Side-chain replacements in a minibinder against a probable CcdB protein

The target was a probable CcdB protein from Betaproteobacteria.

Target sequence: MCTLSIPRPGEVVKAWMPETEEVCSPGRKFRPVFVVATDDRNGRTEVLCVYGTSQHIDRIGRGEFVVSCSDLPLEKPTKFSFRKMFWLPLDKTYFTDYEQQVSFGNLPVKYRRMLAFAAKEAGLG

Starting binder sequence: MANEFGLGMTFEEFVALSSADRVEALSRSGIPPYDVLDANKEEFKDSKEYKELLEEVNRGDKEDDEFVKKLLR

Predicted structure:
Amino acid sequence: MCTLSIPRPGEVVKAWMPETEEVCSPGRKFRPVFVVATDDRNGRTEVLCVYGTSQHIDRIGRGEFVVSCSDLPLEKPTKFSFRKMFWLPLDKTYFTDYEQQVSFGNLPVKYRRMLAFAAKEAGLG
Amino acid sequence: MANEFGLGMTFEEFVALSSADRVEALSRSGIPPYDVLDANKEEFKDSKEYKELLEEVNRGDKEDDEFVKKLLR
Repeated sequence: MCTLSIPRPGEVVKAWMPETEEVCSPGRKFRPVFVVATDDRNGRTEVLCVYGTSQHIDRIGRGEFVVSCSDLPLEKPTKFSFRKMFWLPLDKTYFTDYEQQVSFGNLPVKYRRMLAFAAKEAGLG
Repeated sequence: MANEFGLGMTFEEFVALSSADRVEALSRSGIPPYDVLDANKEEFKDSKEYKELLEEVNRGDKEDDEFVKKLLR
């Protein structure tokens, strides 16, 4: 009966997000992910998440955008890739570390244009 | 081009790009477009190029707002 807070679209949270969609288990790092959507799927709440990394943030490719740690309380500048976007079940194996959820808040509106451009580059528009 | 979040060009060079090339440059550099406007406001606010860029960014912001509302569910 553990009740988790449902991340909201536009929020950056932490999750054990896998490197690829083909992996049916949590990833190896509790990392920032950008939340695009939530929905009831497969008899549970699922969260559509965009993969975040602090690596190679100086190289921003197609479908990617970077968020500065001065604009959200991220530990490091983080690059999000719409080419790595998966539905994850909202449960504690994916969305908690030591049973705690982490949220960095909502992506500031100043990133809207870069967000839209990255999503369109990945074919979402 | 080489700093973490720098544009790698002058404001004059930036406004001389096409609209599409400006969007690409901002995206590749990770710079929100209003940050460029804010950083250059004191020097360039009265110039034709600054005013045109501001109008372009405002127009794109409206279009992107509608897109993002449909994207984020």

All structures and binding outcomes described here came from computational prediction, and none was measured in an experiment.

The first candidate, V23T, was predicted to bind better than the starting design. In the binder's second helix, V23 rested against target F117, and threonine kept that contact. Threonine has valine's branched shape with a hydroxyl in place of one methyl, but no new interaction appeared to explain the gain. This candidate became the reference, the design on which further replacements were made and judged.

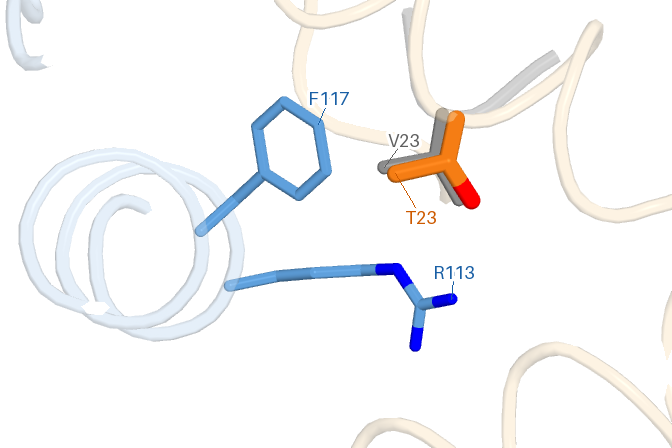
V23T beside target R113 and F117, with the old side chain in gray, the new one in orange and target residues in blue. Here and below, any dashes link polar atoms that lie close in one sampled model; some don't hold up in repeat predictions, and the text doesn't count them.

R28I, in the same helix, came out far behind the reference in the prediction. The arginine had formed a salt bridge with target E121 and hydrogen bonds to the backbone of target I60 and G61. Isoleucine, short and nonpolar, only grazed I60, and binder P32 also lost contact with target M114. Removing this polar anchor probably caused the decline, and R28 was retained.

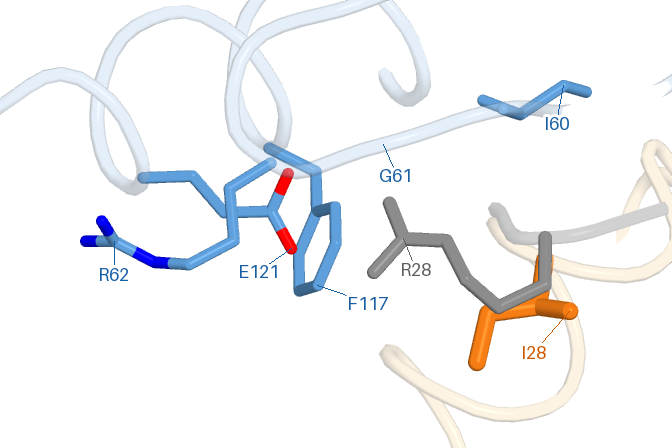
R28I with target I60, G61, R62, F117 and E121.

The fourth-helix replacement D64V was predicted to destabilize the complex. D64 had lain against target R113 and A116 and formed salt bridges with R113 and K120. Valine touched target R112 and R113 but offered no charge to this basic stretch of helix. Contacts gained elsewhere, including a salt bridge from binder D61 to target R113, apparently did not compensate, and the aspartate stayed.

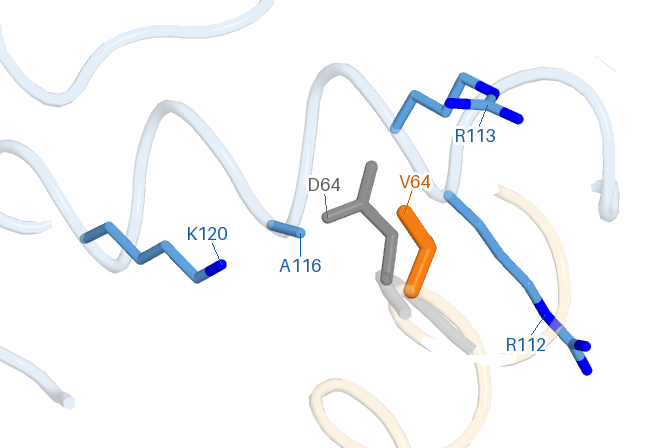
D64V with target R112, R113, A116 and K120.

L72M, near the binder's C-terminus, left predicted binding about the same. Methionine preserved the leucine's contacts with target P9, F34 and V36 and also reached target L115. The additional hydrophobic contact brought no evident benefit, so the reference was unchanged.

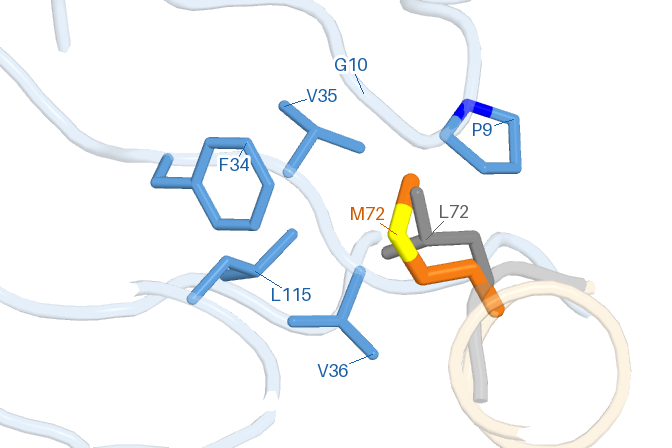
L72M among target residues including P9, F34, V36 and L115.

A candidate combining E24R, P33Y, D64L and L71F was far less likely to bind, by the model. In the reference, binder E24 sat near the like-charged target E121, P33 touched target R113, D64 paired with target R113 and K120, and L71 met target V36 and L124. The candidate could not be placed reliably on the target, so its contacts were unknown and no single replacement could be blamed from this result. All four were discarded.

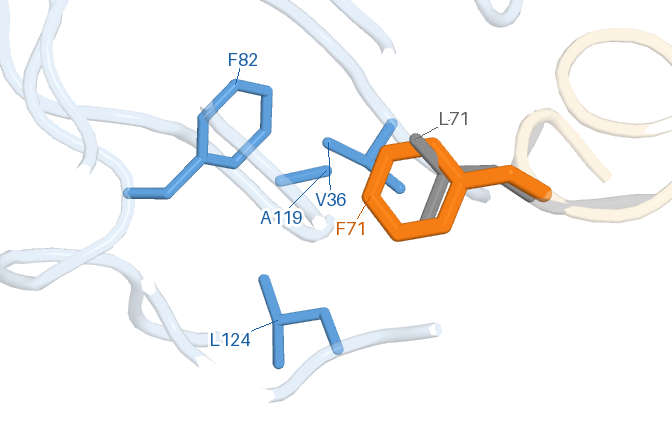
L71F with target V36, F82, A119 and L124.

D64L alone was also predicted to bind far worse, again without a dependable arrangement of the complex. It was therefore sufficient for a loss like the preceding one, although this did not show that the other three replacements were harmless. Together with D64V, the result suggested that the site between target R113 and K120 favored a carboxylate over a hydrophobic group. D64 was kept.

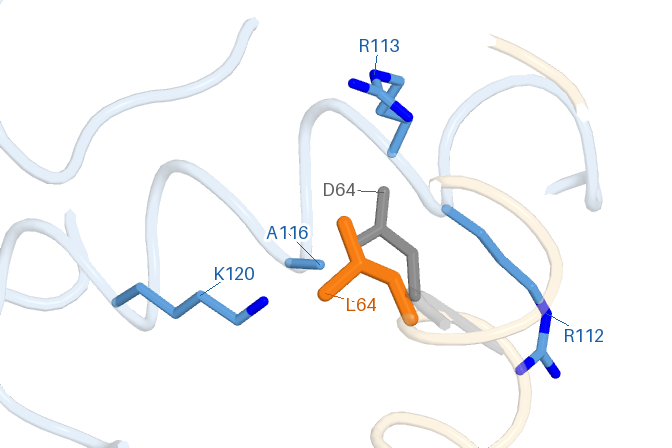
D64L laid onto the earlier design's pose, with target R112, R113, A116 and K120.

V57S, earlier in the fourth helix, came out behind in the prediction. Valine had only brushed target R113, whereas the serine variant made a backbone hydrogen bond to it. That added contact did not explain the decline, and the replacement was dropped.

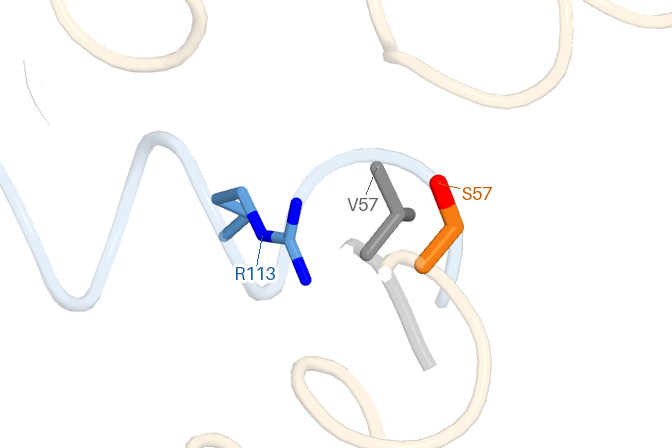
V57S beside target R113.

F44Y, in the third helix, was predicted to stabilize the complex. Neither phenylalanine nor tyrosine made lasting contact with the target. The added hydroxyl may have acted through the binder's own fold or surface, though the contacts gave no evidence on this. The candidate became the reference, now carrying T23 and Y44.

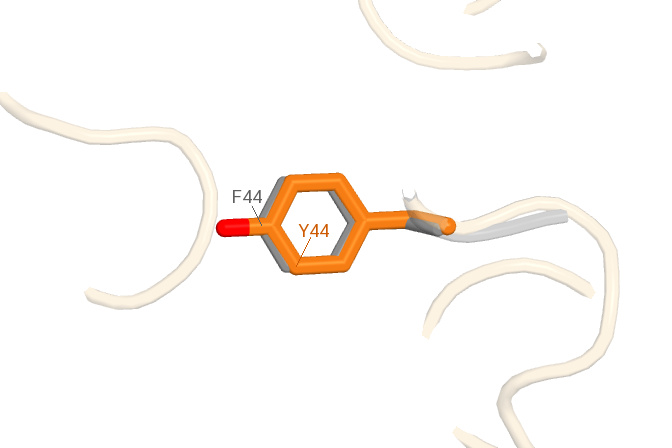
F44Y with the old binder laid onto the new pose and no target residue near enough to be drawn.

With E66K, in the fourth helix, the prediction was essentially unchanged. Neither side chain engaged the target consistently, which may explain why a charge reversal was tolerated. Elsewhere, binder D64 gained a salt bridge with target K120, a contact that came and went between models, and binder G60 lost a backbone hydrogen bond to target R113. E66 remained in place.

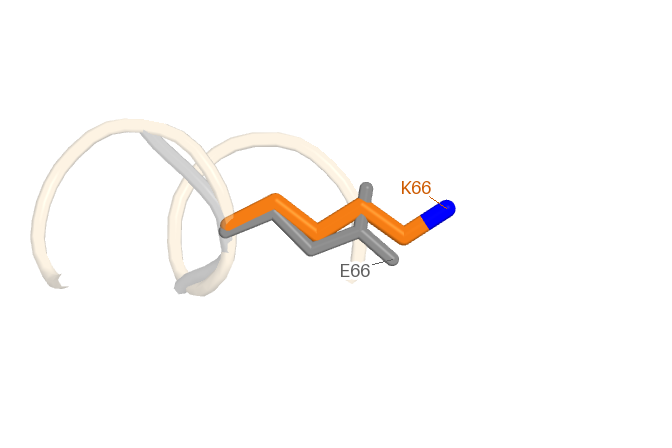
E66K, with no target residue close enough to be drawn.

D61A made the binder less likely to bind, by the model. This fourth-helix aspartate had rested against target R112 and formed a salt bridge with it, while alanine made only glancing contact with target R113. Binder V68 gained contact with R112, but the loss of a polar side chain able to reach that arginine seemed to matter more. The replacement was not adopted.

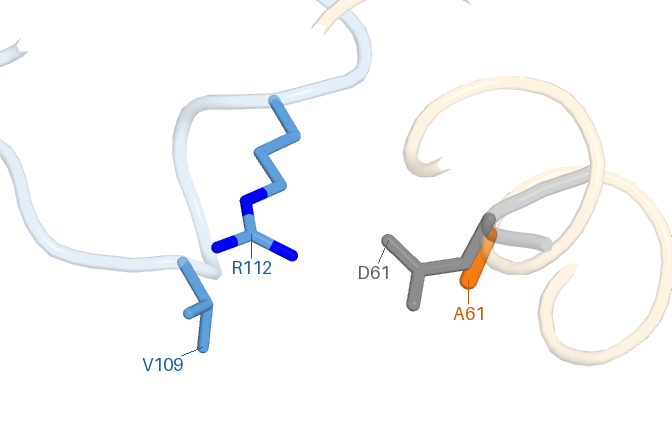
D61A with target V109 and R112.

The combination of E24F, D61N, L72A and R73Q came out ahead in the prediction. At binder position 24, an acid near target E121 gave way to a ring lying against target F117. N61 lost the salt bridge to target R112 but, unlike alanine, still touched that residue. A72 kept target P9 while releasing target F34 and V36, and Q73 gave up the arginine's backbone hydrogen bond with target V36 and its contact with A37.

Among other shifts, binder Y34 met target K110, D64 regained its salt bridge with target K120, and L71 left target V36. The binder's tail thus touched less of the target, yet the design improved. The gain could not be assigned to any one replacement, and all four entered the reference.

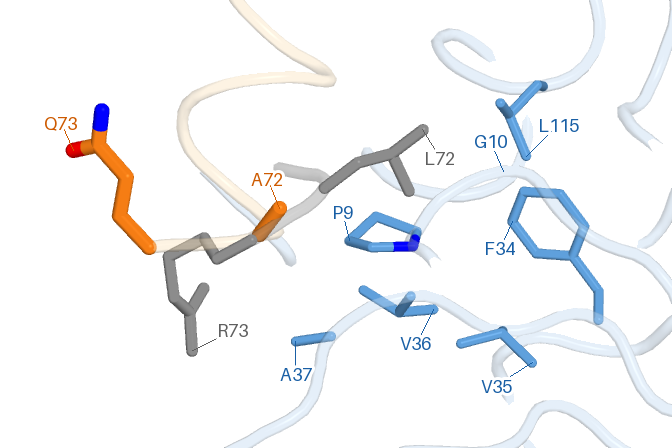
L72A and R73Q among target residues including P9, F34, V36 and A37.

The reversion A72L was predicted to bind worse than this new reference. Leucine recovered target F34 and V36, and Q73 formed the backbone hydrogen bond with target V36. However, binder Y34 lost target K110 and N61 lost target R112. One interpretation was that a closer fit at the tail came at the expense of contacts along the target helix. Alanine was preferred in this background and was kept.

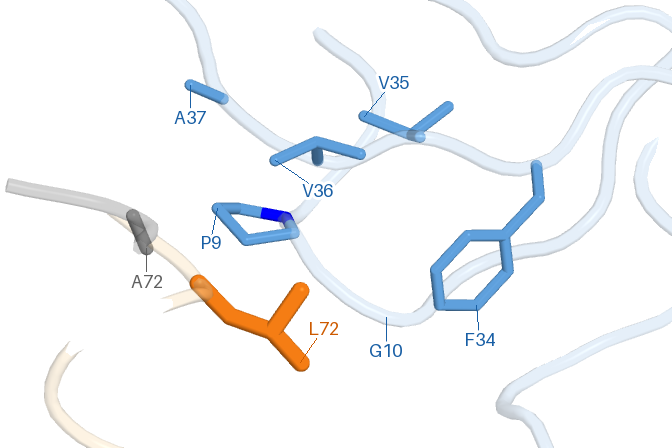
A72L among target residues including P9, F34, V36 and A37.

Together, N3Y, S27G, R28S and N61L were predicted to destabilize the complex severely. Binder N3 had no regular target partner, but S27 had touched target F117, R28 had engaged target I60, G61 and E121, and N61 had met target R112. The model found no trustworthy placement for the candidate. Loss of R28 was a plausible contributor given R28I, and glycine can weaken a helix, but these effects were not separated. None of the four was carried forward.

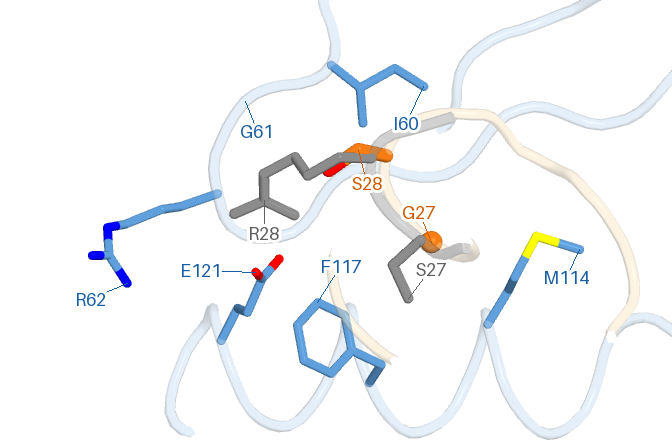
R28S and S27G with target residues including I60, G61, F117 and E121.

V36F, in the binder's third helix, was more likely to bind, by the model. Neither residue at this position maintained contact with the target, and the only interface change was that binder D64 no longer lay closely against target R113. The contacts did not account for the gain, although the larger ring may have improved packing within the binder. This candidate became the reference.

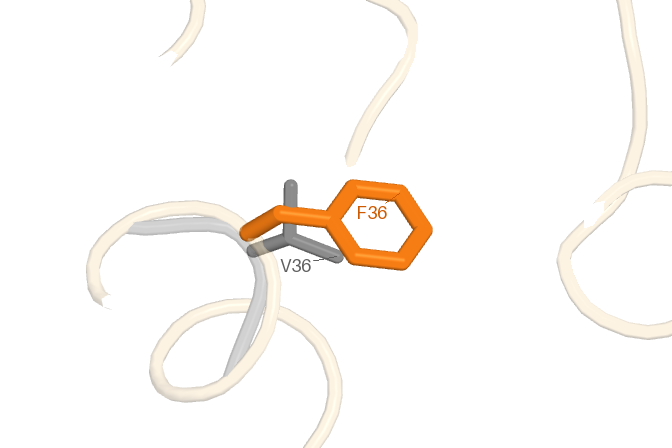
Binder replacement V36F, with no target residue within drawing range.

The reversion F24E came out about level with the reference in the prediction. Glutamate lay against target F117 as phenylalanine had, while the hydrogen bond from binder R28 moved from the backbone of target I60 to that of G61. An aromatic ring at position 24 therefore appeared unnecessary in this background. With nothing gained by reverting, F24 stayed.

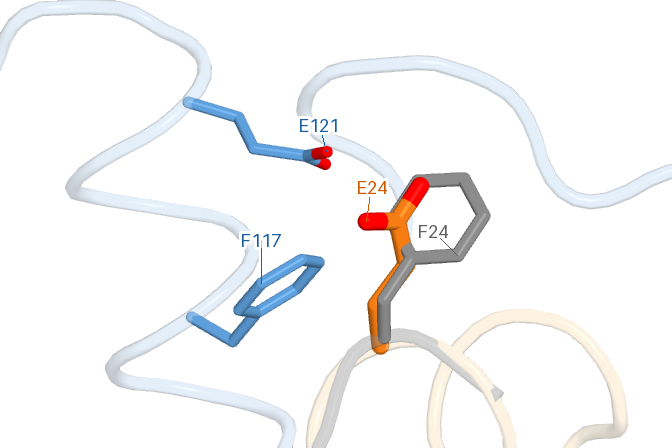
F24E with target F117 and E121.

S27P was predicted to bind far worse. Proline still touched target F117, as serine had, and the only contact lost was between the neighboring binder R28 and target G61. So small a change hardly explained the decline. Because proline lacks a backbone amide hydrogen, it may have disturbed the second helix beside the R28 anchor. S27 was retained.

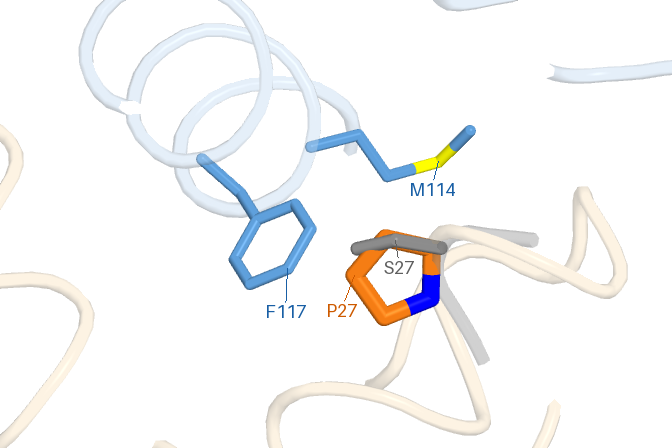
S27P with target M114 and F117.

The best design overall was the reference established by V36F. It carried V23T, E24F, V36F, F44Y, D61N, L72A and R73Q, had a confidently modelled interface, and was predicted to bind far better than the starting design.

Final binder sequence: MANEFGLGMTFEEFVALSSADRTFALSRSGIPPYDFLDANKEEYKDSKEYKELLEEVNRGNKEDDEFVKKLAQ

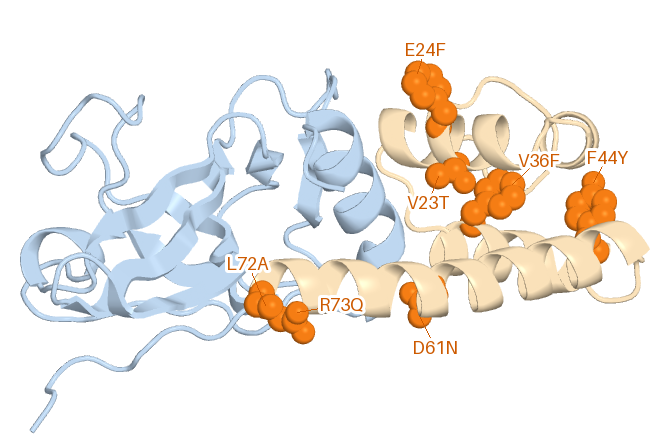
The whole final complex, with the target in pale blue, the binder in pale orange and side chains that differ from the start as orange spheres.

Overall, the predictions favored a binder that matched the charges along the target helix from V109 to E121. The best-supported anchors were an arginine at binder position 28, reaching target E121 and the backbone of the I60 and G61 loop, and an aspartate at 64, between target R113 and K120. Position 61 accommodated aspartate or asparagine against target R112. Binder D35 and D65 added salt bridges to target K110 and R112, respectively, although neither was varied.

Around these charges, binder T23, F24 and S27 covered target F117, with threonine preferred to valine at 23 and glutamate also accepted at 24. Binder P32, P33 and Y34 lay along the early part of the target helix, and the hydrophobic F67, V68 and L71 covered target L115, A116, A119 and L124, but none of these was tested individually. The predictions also favored a small alanine at 72 in the later background, and tyrosine at 44 and phenylalanine at 36 away from the interface. They disfavored the hydrophobic replacements tried at 28 and 64, alanine at 61, serine at 57 and proline at 27, and they did not reliably reward a design simply for adding contacts.